# Substitutions in a nanobody designed against a DUF4258 domain-containing protein

Target, a DUF4258 domain-containing protein: MRIQSNLKPRDYTEKEVCRIINPKQRDLYIKHRVFPIDMYPSVTDDGKDIIVYIFLIEETKELFLQWLNHTLE

Starting nanobody, numbered sequentially rather than by an antibody scheme: DVQLVESGGGSVQAGGSLRLSCAASGKISDILVMGWFRQAPGKEREGVAAGYRISGGTYYADSVKGRFTVSLDNAENTVYLQMNSLKPEDTALYYCAAIRQGNSYDDGRDRVDYWGQGTQVTVSS

Computed backbone of the complex, before any changes:
């Protein structure tokens, strides 16, 4: 049996997206049913391995303000 | 390496208007969002309005929707806040804010990368 994916990956331009490395911000976006369209491994300036999650700005714009205000739940 | 300089604050009667400006200089090429926060006495700082520099999207707190307009002039690297129909509860110190692409979360770190010095807005009854 096949399970329907919620993910809809696509090509994107730098200006369409925001790069999210914060796990809490990512999980809160997903809780609101906003999913990343891409992800890739990276390294912080201090050498820590991370994953970068790519979200469309159009889908995250209102959540981002709530995140900044510490009101995103 | 990024400097934000606010102007335009002042005192006004309820129902009046003010326009805030914030000029950005320095290493601004990877700034994703510019916007405005405010802090009233005894309250937490809150986001008021924000604009995406490249995509052009804008966002507002519910308390200011329809009254405040944020706009960006990328040629002058300036963000504006037009405040109309001002109320006494809009009285606060208003801060320009800038957020870089790839801003990281930390329990002790600000979610905003750069702050201006603040400009006072006072709305009297």
């Amino acid at each position: 049996m096949r399970i329907q994916s919620n993910l809809k990956p696509r090509d994107y331009t730098e200006k369409e997206v925001c790069r999210i490395i914060n796990p809490k911000q990512r999980d809160l976006y997903i809780k609101h049913r906003v999913f990343p369209i891409d992800m890739y491994p990276s390294v912080t300036d201090d050498g820590k391995d991370i994953i970068v999650y790519i979200f469309l700005i159009e889908e995250t714009k209102e959540l981002f303000l709530q995140w900044l205000n510490h009101t995103l739940e | 390496d990024v400097q934000l300089v606010e102007s335009g604050g002042g005192s006004v009667q309820a129902g009046g208007s003010l326009r805030l400006s914030c000029a950005a200089s320095g290493k601004i090429s990877d700034i994703l969002v510019m916007g405005w926060f405010r802090q009233a006495p005894g309250k937490e700082r809150e986001g008021v309005a924000a604009g995406y520099r490249i995509s052009g999207g804008t966002y507002y707190a519910d308390s200011v929707k329809g009254r405040f307009t944020v706009s960006l002039d990328n040629a002058e690297n300036t963000v504006y806040l037009q405040m109309n129909s001002l109320k006494p509860e809009d009285t606060a110190l208003y801060y320009c804010a800038a957020i870089r692409q790839g801003n990281s979360y930390d329990d002790g770190r600000d979610r905003v990368d750069y702050w201006g010095q603040g400009t006072q807005v006072t709305v009297s009854s």

Every structure and binding effect described here is predicted by computation, not measured.

## Ile99Glu and Ser104Leu

With glutamate in place of Ile99 and leucine in place of Ser104, both in CDR3, affinity in silico declines relative to the reference, here the starting nanobody. Neither design can be placed reliably on the target, so contacts offer no explanation.

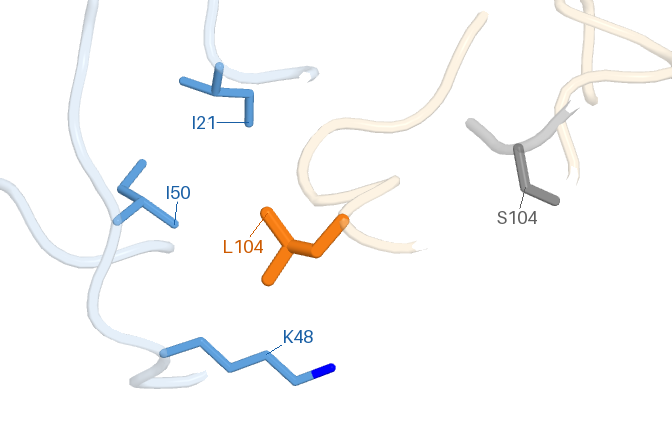
Ser104Leu with target Ile21, Lys48 and Ile50, the old binder laid onto the new pose; in close-ups, old side chains are gray, new ones orange and target residues blue. Dashes in these pictures mark polar contacts in a single prediction; the text goes by what most predictions agree on, which may be fewer bonds.

## Val33Ala and Ser104Asp

In a word, the prediction for alanine in place of Val33 (CDR1) and aspartate in place of Ser104 is better. A defined binding mode emerges, with Ala33 against the target's helical Phe64 and Asp104 grazing target Ile21. The small alanine may let CDR1 settle beside the ring, though either substitution could be responsible. This mutant becomes the reference.

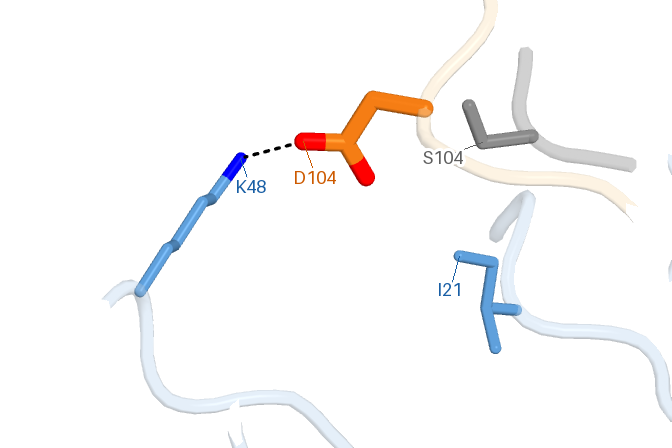
Ser104Asp with target Ile21 and Lys48.

## Ser55Met and Gly102Arg

For binding the target, methionine in place of Ser55 (CDR2) and arginine in place of Gly102 (CDR3) are predicted to make the nanobody inferior to the reference. Ser55 skims target Lys15 and Ile57, and Gly102 skims target Ile21. The mutant's placement is uncertain, perhaps because long side chains do not fit at these margins.

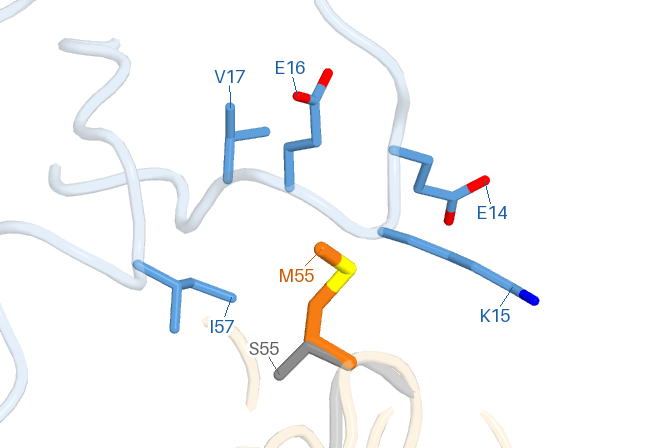
Ser55Met with target Glu14, Lys15, Val17 and Ile57, the mutant laid onto the earlier pose.

## Ile54His, Gly57Thr and Gly108Ser

When the reference takes histidine in place of Ile54, threonine in place of Gly57 and serine in place of Gly108, predicted binding improves. In CDR2, His54 keeps isoleucine's contact with target Lys15. Where glycine had no lasting contact, Thr57 meets target Ile57 and Lys61 and hydrogen-bonds to Glu58, a plausible source of the gain. Position 108 in CDR3 remains unengaged, and binder Asp107 leaves target Lys24. All three substitutions are carried forward.

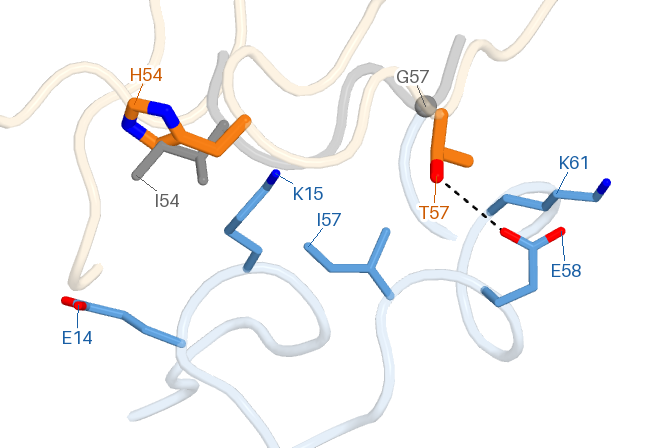
Gly57Thr and Ile54His with target Glu14, Lys15, Ile57, Glu58 and Lys61.

## Thr57Val, Asn103Phe and Tyr105Glu

This mutant has valine in place of Thr57, phenylalanine in place of Asn103 and glutamate in place of Tyr105; modelled binding is diminished. Lacking a hydroxyl, Val57 gives up the bond to target Glu58 and touches only Ile57. In CDR3, Phe103 rests on target Ile21 and Thr44, where asparagine only brushed Ile21, while Glu105 trades tyrosine's contacts with target Ile21, Lys48 and Ile50 for Pro23. Binder His54 also leaves target Lys15. The losses apparently outweigh the additions.

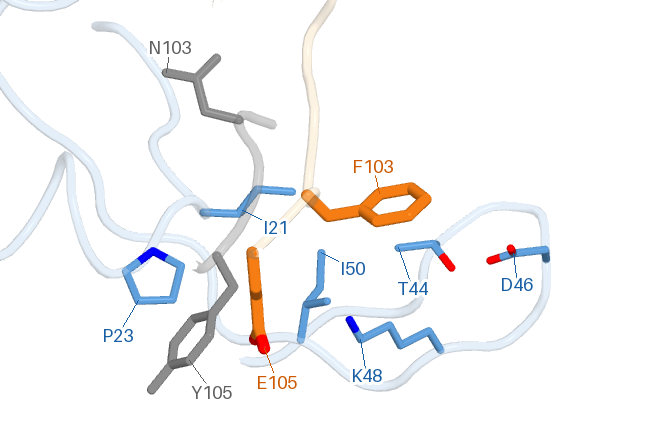
Tyr105Glu and Asn103Phe with target Ile21, Pro23, Thr44, Lys48 and Ile50, the old binder laid onto the new pose.

## Tyr52Trp, Gln101Trp and Arg111Tyr

With tryptophan in place of both Tyr52 and Gln101, and tyrosine in place of Arg111, computed affinity falls far below the reference. In the reference, Tyr52 (CDR2) sits against target Ile57 and Phe64, and Gln101 (CDR3) against target Arg19. Arg111 (CDR3) lies along target Trp67, Leu68 and His70, hydrogen-bonding to His70 and the Trp67 backbone despite the like charge of nearby Lys24. The mutant has no dependable placement, possibly because bulky rings disturb these sites.

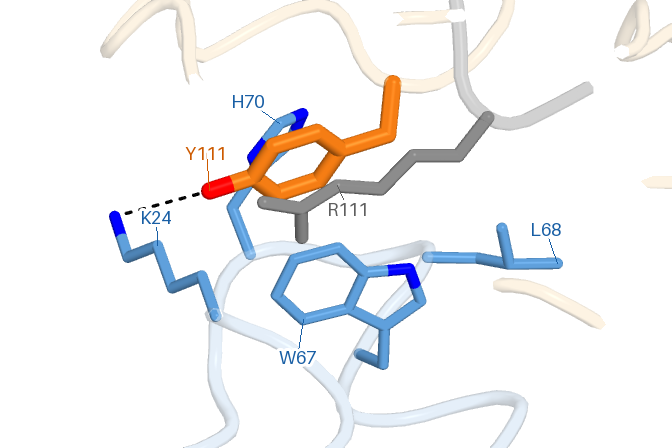
Arg111Tyr with target Lys24, Trp67, Leu68 and His70.

## Gln101Tyr and Arg111Leu

The predicted verdict on tyrosine in place of Gln101 and leucine in place of Arg111 is much worse. The binding mode dissolves even with Tyr52 intact. Leucine removes the charge near target Lys24 but cannot make arginine's hydrogen bonds, and a ring at 101 may fit poorly against target Arg19.

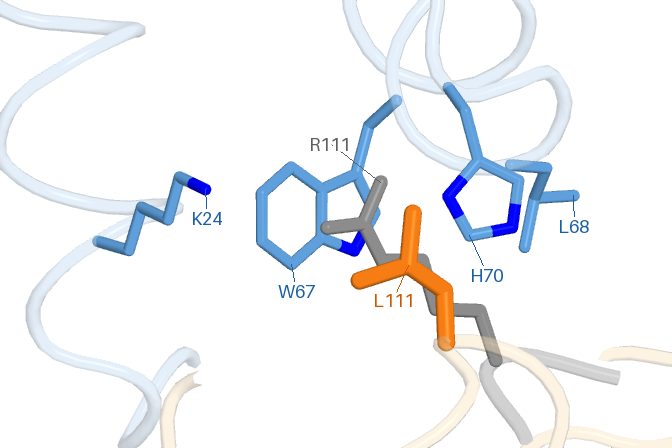
Arg111Leu with target Lys24, Trp67, Leu68 and His70.

## Leu32Phe, Tyr105Thr and Asp110Glu

Phenylalanine in place of Leu32, threonine in place of Tyr105 and glutamate in place of Asp110 are expected to make the nanobody a binder superior to the reference. In CDR1, Phe32 meets target Phe64, whereas leucine met Cys18. Thr105 exchanges tyrosine's broad contact for one with target Pro23 and a hydrogen bond to Lys48. Position 110 stays unengaged. Binder His54 gains a bond to the target's Val17 backbone, while binder Phe37 and Gln101 stop resting on target Leu68 and Arg19. The aromatic pairing and new bonds may outweigh those losses. This mutant is the new reference.

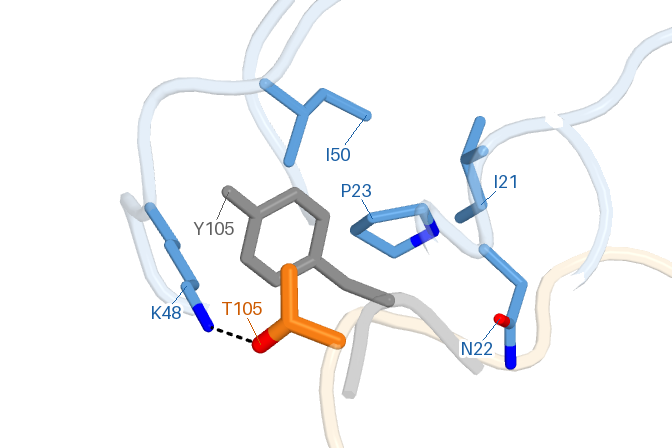
Tyr105Thr with target Ile21, Pro23, Lys48 and Ile50.

## Tyr52Arg and Arg111Met

When arginine in place of Tyr52 and methionine in place of Arg111 are introduced, predicted binding declines sharply. No trustworthy complex forms. Tyr52 covers target Cys18, Ile57 and Phe64, a nonpolar patch that probably suits a charge poorly, and methionine cannot supply Arg111's bond to the target's Trp67 backbone.

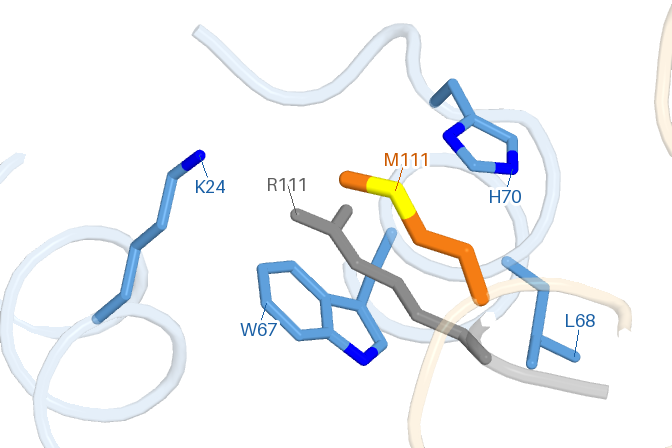
Arg111Met with target Lys24, Trp67, Leu68 and His70.

## Tyr52Phe and Tyr59Trp

Here phenylalanine stands in place of Tyr52 and tryptophan in place of Tyr59, both in CDR2; computed binding is reduced. Phe52 keeps target Ile57 and Phe64 but swaps Cys18 for Lys61. Trp59 keeps target Lys61 and Leu65 but swaps Phe64 for Glu62. Some packing is gained nearby, yet binder Gly47, His54 and Gln101 lose hydrogen bonds to target Asn69, Val17 and Arg19, respectively. The altered rings may shift the whole nanobody.

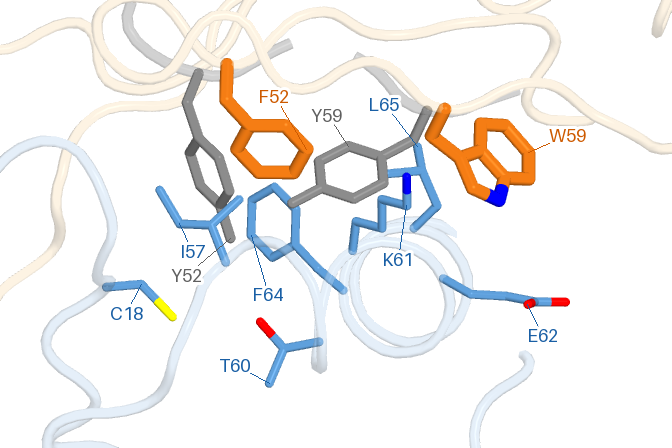
Tyr59Trp and Tyr52Phe with target Cys18, Ile57, Lys61, Glu62, Phe64 and Leu65.

## Ala33Val, His54Pro and Thr105Glu

In silico, the mutant with valine in place of Ala33, proline in place of His54 and glutamate in place of Thr105 has lower affinity than the reference. Val33 still touches target Phe64, but binder Tyr52 no longer does. Proline has no hydrogen-bond donor for the target's Val17 backbone and only skims Lys15. Glu105 leaves target Pro23 and forms a salt bridge with Lys48, which seems insufficient compensation.

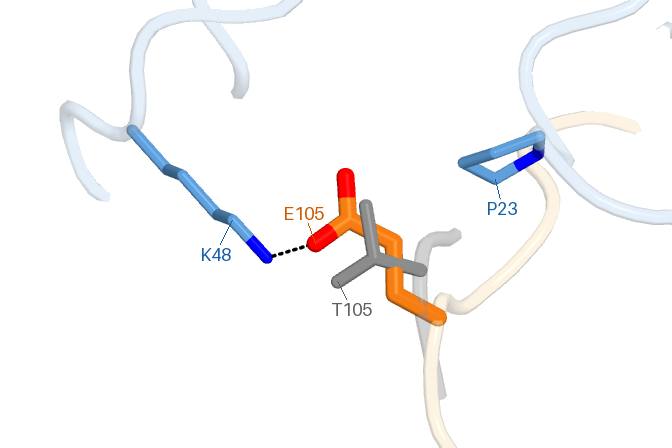
Thr105Glu with target Pro23 and Lys48.

## His54Thr, Arg109Ile and Arg111Ser

Threonine in place of His54, isoleucine in place of Arg109 and serine in place of Arg111 sum up as far worse in the prediction. The mutant cannot be positioned with confidence. Arg109 has no stable target contact to lose, so suspicion falls on the shortened side chains: threonine may miss target Val17, and serine is unlikely to span target Trp67, Leu68 and His70.

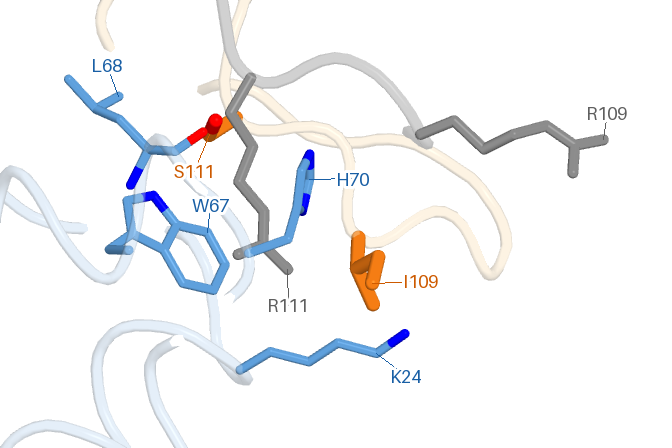
Arg111Ser and Arg109Ile with target Lys24, Trp67, Leu68 and His70.

## Tyr52Arg and Arg111Tyr

For target binding, arginine in place of Tyr52 and tyrosine in place of Arg111 are predicted to leave the nanobody far inferior to the reference. Placement is again unresolved. The exchange preserves overall composition, but presumably puts a charge against target Ile57 and Phe64, and a rigid ring where a flexible chain follows target Trp67.

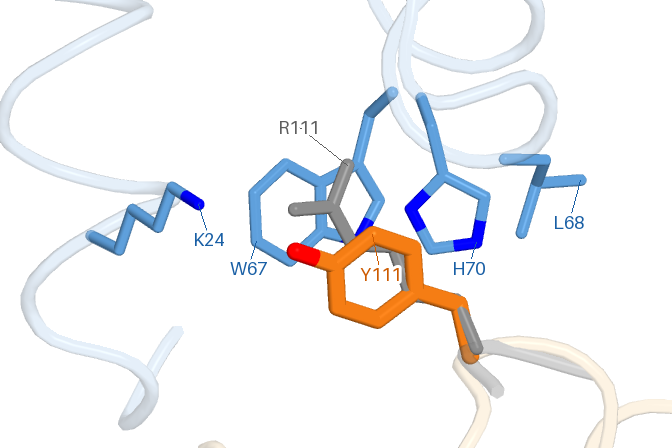
Arg111Tyr with target Lys24, Trp67, Leu68 and His70.

## Phe32Thr, Ala33Met and Thr57Val

When threonine in place of Phe32, methionine in place of Ala33 and valine in place of Thr57 enter the reference, modelled binding drops steeply. Thr32 loses phenylalanine's hold on target Phe64. Met33 touches that ring, but binder Tyr52 comes off it, as it does with Val33, suggesting that larger residues at 33 crowd the site. Val57 keeps threonine's contact with target Ile57. Binder Gln101 and Thr105 also lose a bond to target Arg19 and a contact with Pro23, respectively.

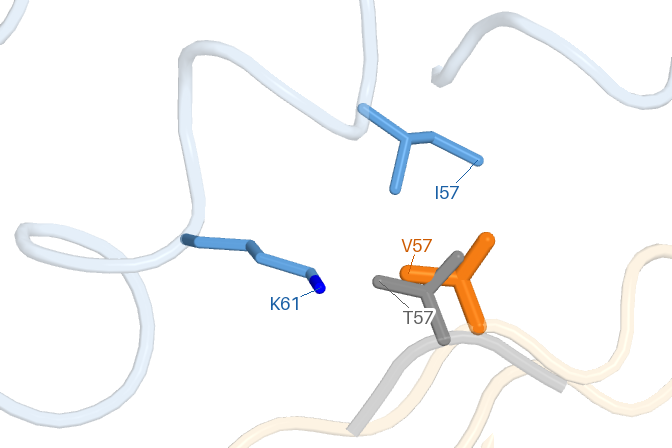
Thr57Val with target Ile57 and Lys61.

## Ala50Tyr and His54Asn

This mutant carries tyrosine in place of Ala50 and asparagine in place of His54, both in CDR2; predicted binding is enhanced. Alanine hardly reaches target Leu65, whereas Tyr50 lies against Phe64 and Leu65 and hydrogen-bonds to the Lys61 backbone. Asn54 retains histidine's interactions with target Lys15 and Val17 and adds a bond to the Glu14 backbone. Binder Ala33 and Tyr59 cede target Phe64, while binder Phe37 and Gln101 return to target Leu68 and Arg19. Fuller packing and backbone bonds plausibly both help. This mutant becomes the reference.

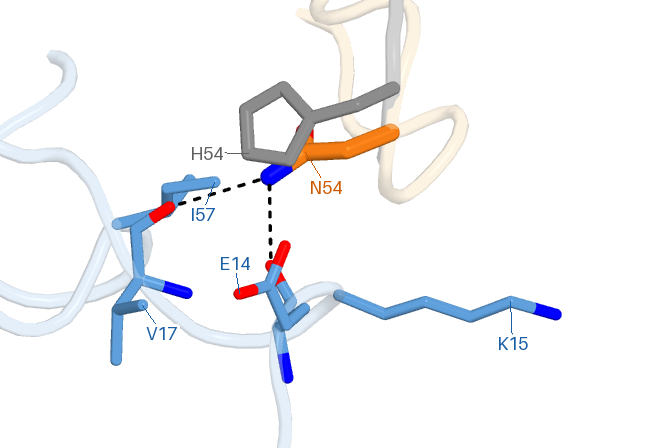
His54Asn with target Glu14, Lys15, Val17 and Ile57.

## Tyr52Phe and Asn54His

With phenylalanine in place of Tyr52 and histidine in place of Asn54, computed affinity declines relative to the reference. Phe52 holds target Ile57 and Phe64 but loses Lys61. His54 only brushes target Lys15 and lacks asparagine's bonds to the Glu14 and Val17 backbone. New bonds from binder Thr57 and Asp104 to target Glu58 and Asn22 apparently do not make up the difference.

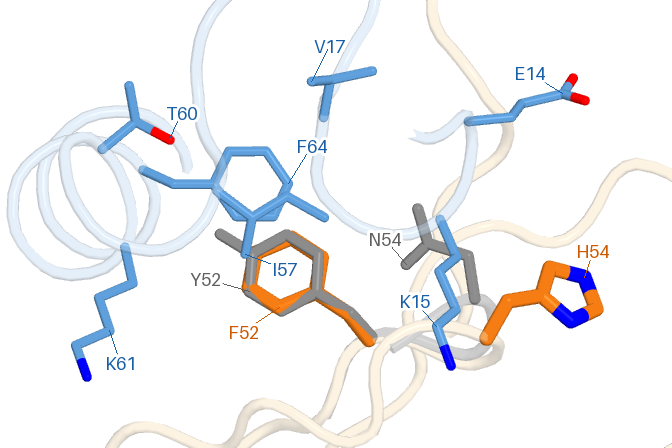
Tyr52Phe and Asn54His with target Glu14, Lys15, Val17, Ile57, Lys61 and Phe64.

## Tyr59Phe, Asn103Arg and Arg111Met

For phenylalanine in place of Tyr59, arginine in place of Asn103 and methionine in place of Arg111, the one-word prediction is worse. Phe59 preserves the contacts with target Lys61, Glu62 and Leu65, and position 103 remains peripheral. Met111 rests on target Trp67, Leu68 and His70, so this complex can form without the arginine. However, its hydrogen bonds to Trp67 and His70 are gone, as is binder Asp107's salt bridge with target Lys24, which may explain the decline.

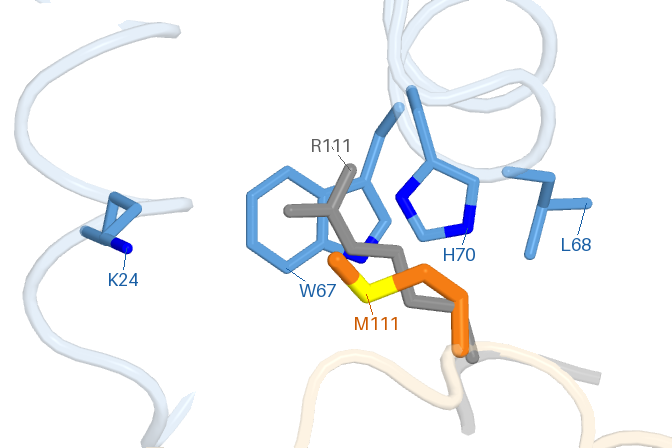
Arg111Met with target Lys24, Trp67, Leu68 and His70.

## Phe32Lys, Tyr50Phe and Tyr52Ser

Lysine in place of Phe32, phenylalanine in place of Tyr50 and serine in place of Tyr52 are expected to make a binder greatly inferior to the reference. No clear binding mode survives. Position 32, which in the reference meets target Cys18, becomes charged; position 50 loses the hydroxyl suited to the target's Lys61 backbone; and position 52 loses the ring covering target Ile57, Lys61 and Phe64. Their separate costs are unknown.

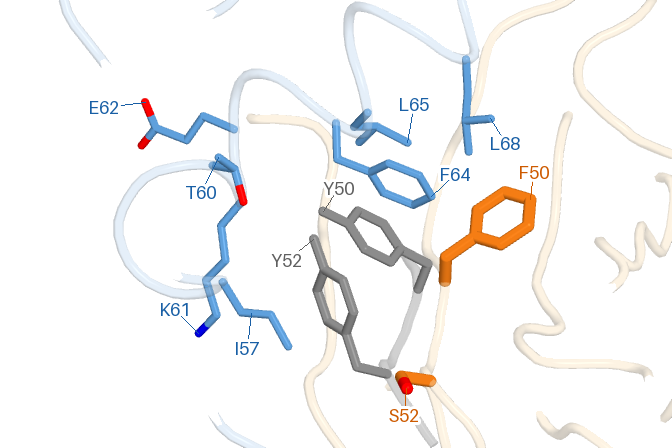
Tyr50Phe and Tyr52Ser with target Ile57, Lys61, Phe64 and Leu65.

## What the predictions favor

The best design is the mutant that introduces Tyr50 and Asn54. It has a confidently modelled interface and is predicted to bind far better than the starting nanobody.

Final sequence: DVQLVESGGGSVQAGGSLRLSCAASGKISDIFAMGWFRQAPGKEREGVAYGYRNSGTTYYADSVKGRFTVSLDNAENTVYLQMNSLKPEDTALYYCAAIRQGNDTDDSRERVDYWGQGTQVTVSS

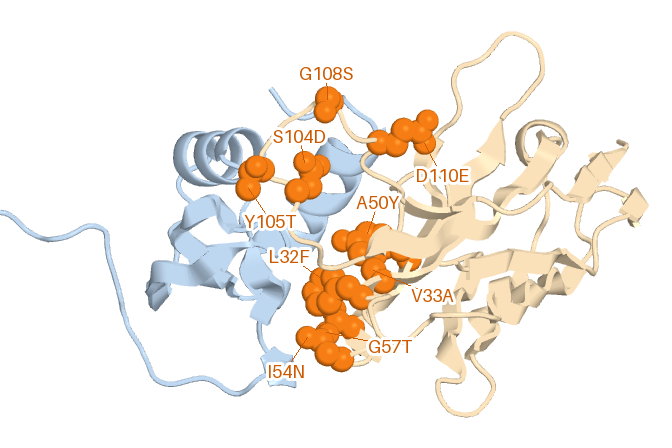
The whole final complex, with the target pale blue, the binder pale orange and side chains that differ from the start as orange spheres.

The predictions favor aromatic cover for the target's helical surface from Ile57 to Leu68, supplied by binder Tyr50, Tyr52 and Tyr59, with framework Phe37 and CDR3 Ile99 on target Leu68. Beside these, they favor phenylalanine at binder position 32, a small residue at 33 and threonine at 57.

Around that core, the favored contacts are polar. Binder Asn54 bonds to the target's Glu14 and Val17 backbone, Thr105 to target Lys48, and Asp107 to target Lys24. Binder Gln101 rests on target Arg19, and Arg111 combines length with hydrogen bonding at target Trp67 and His70. The backbones of binder Gly47 and Asp106 bond to target Asn69 and Asn22.

The predictions argue against replacing Tyr52 or Arg111, enlarging position 33, removing the ring at 32 or adding one at 101. Every mutant combines substitutions, so these preferences are inferences rather than isolated effects.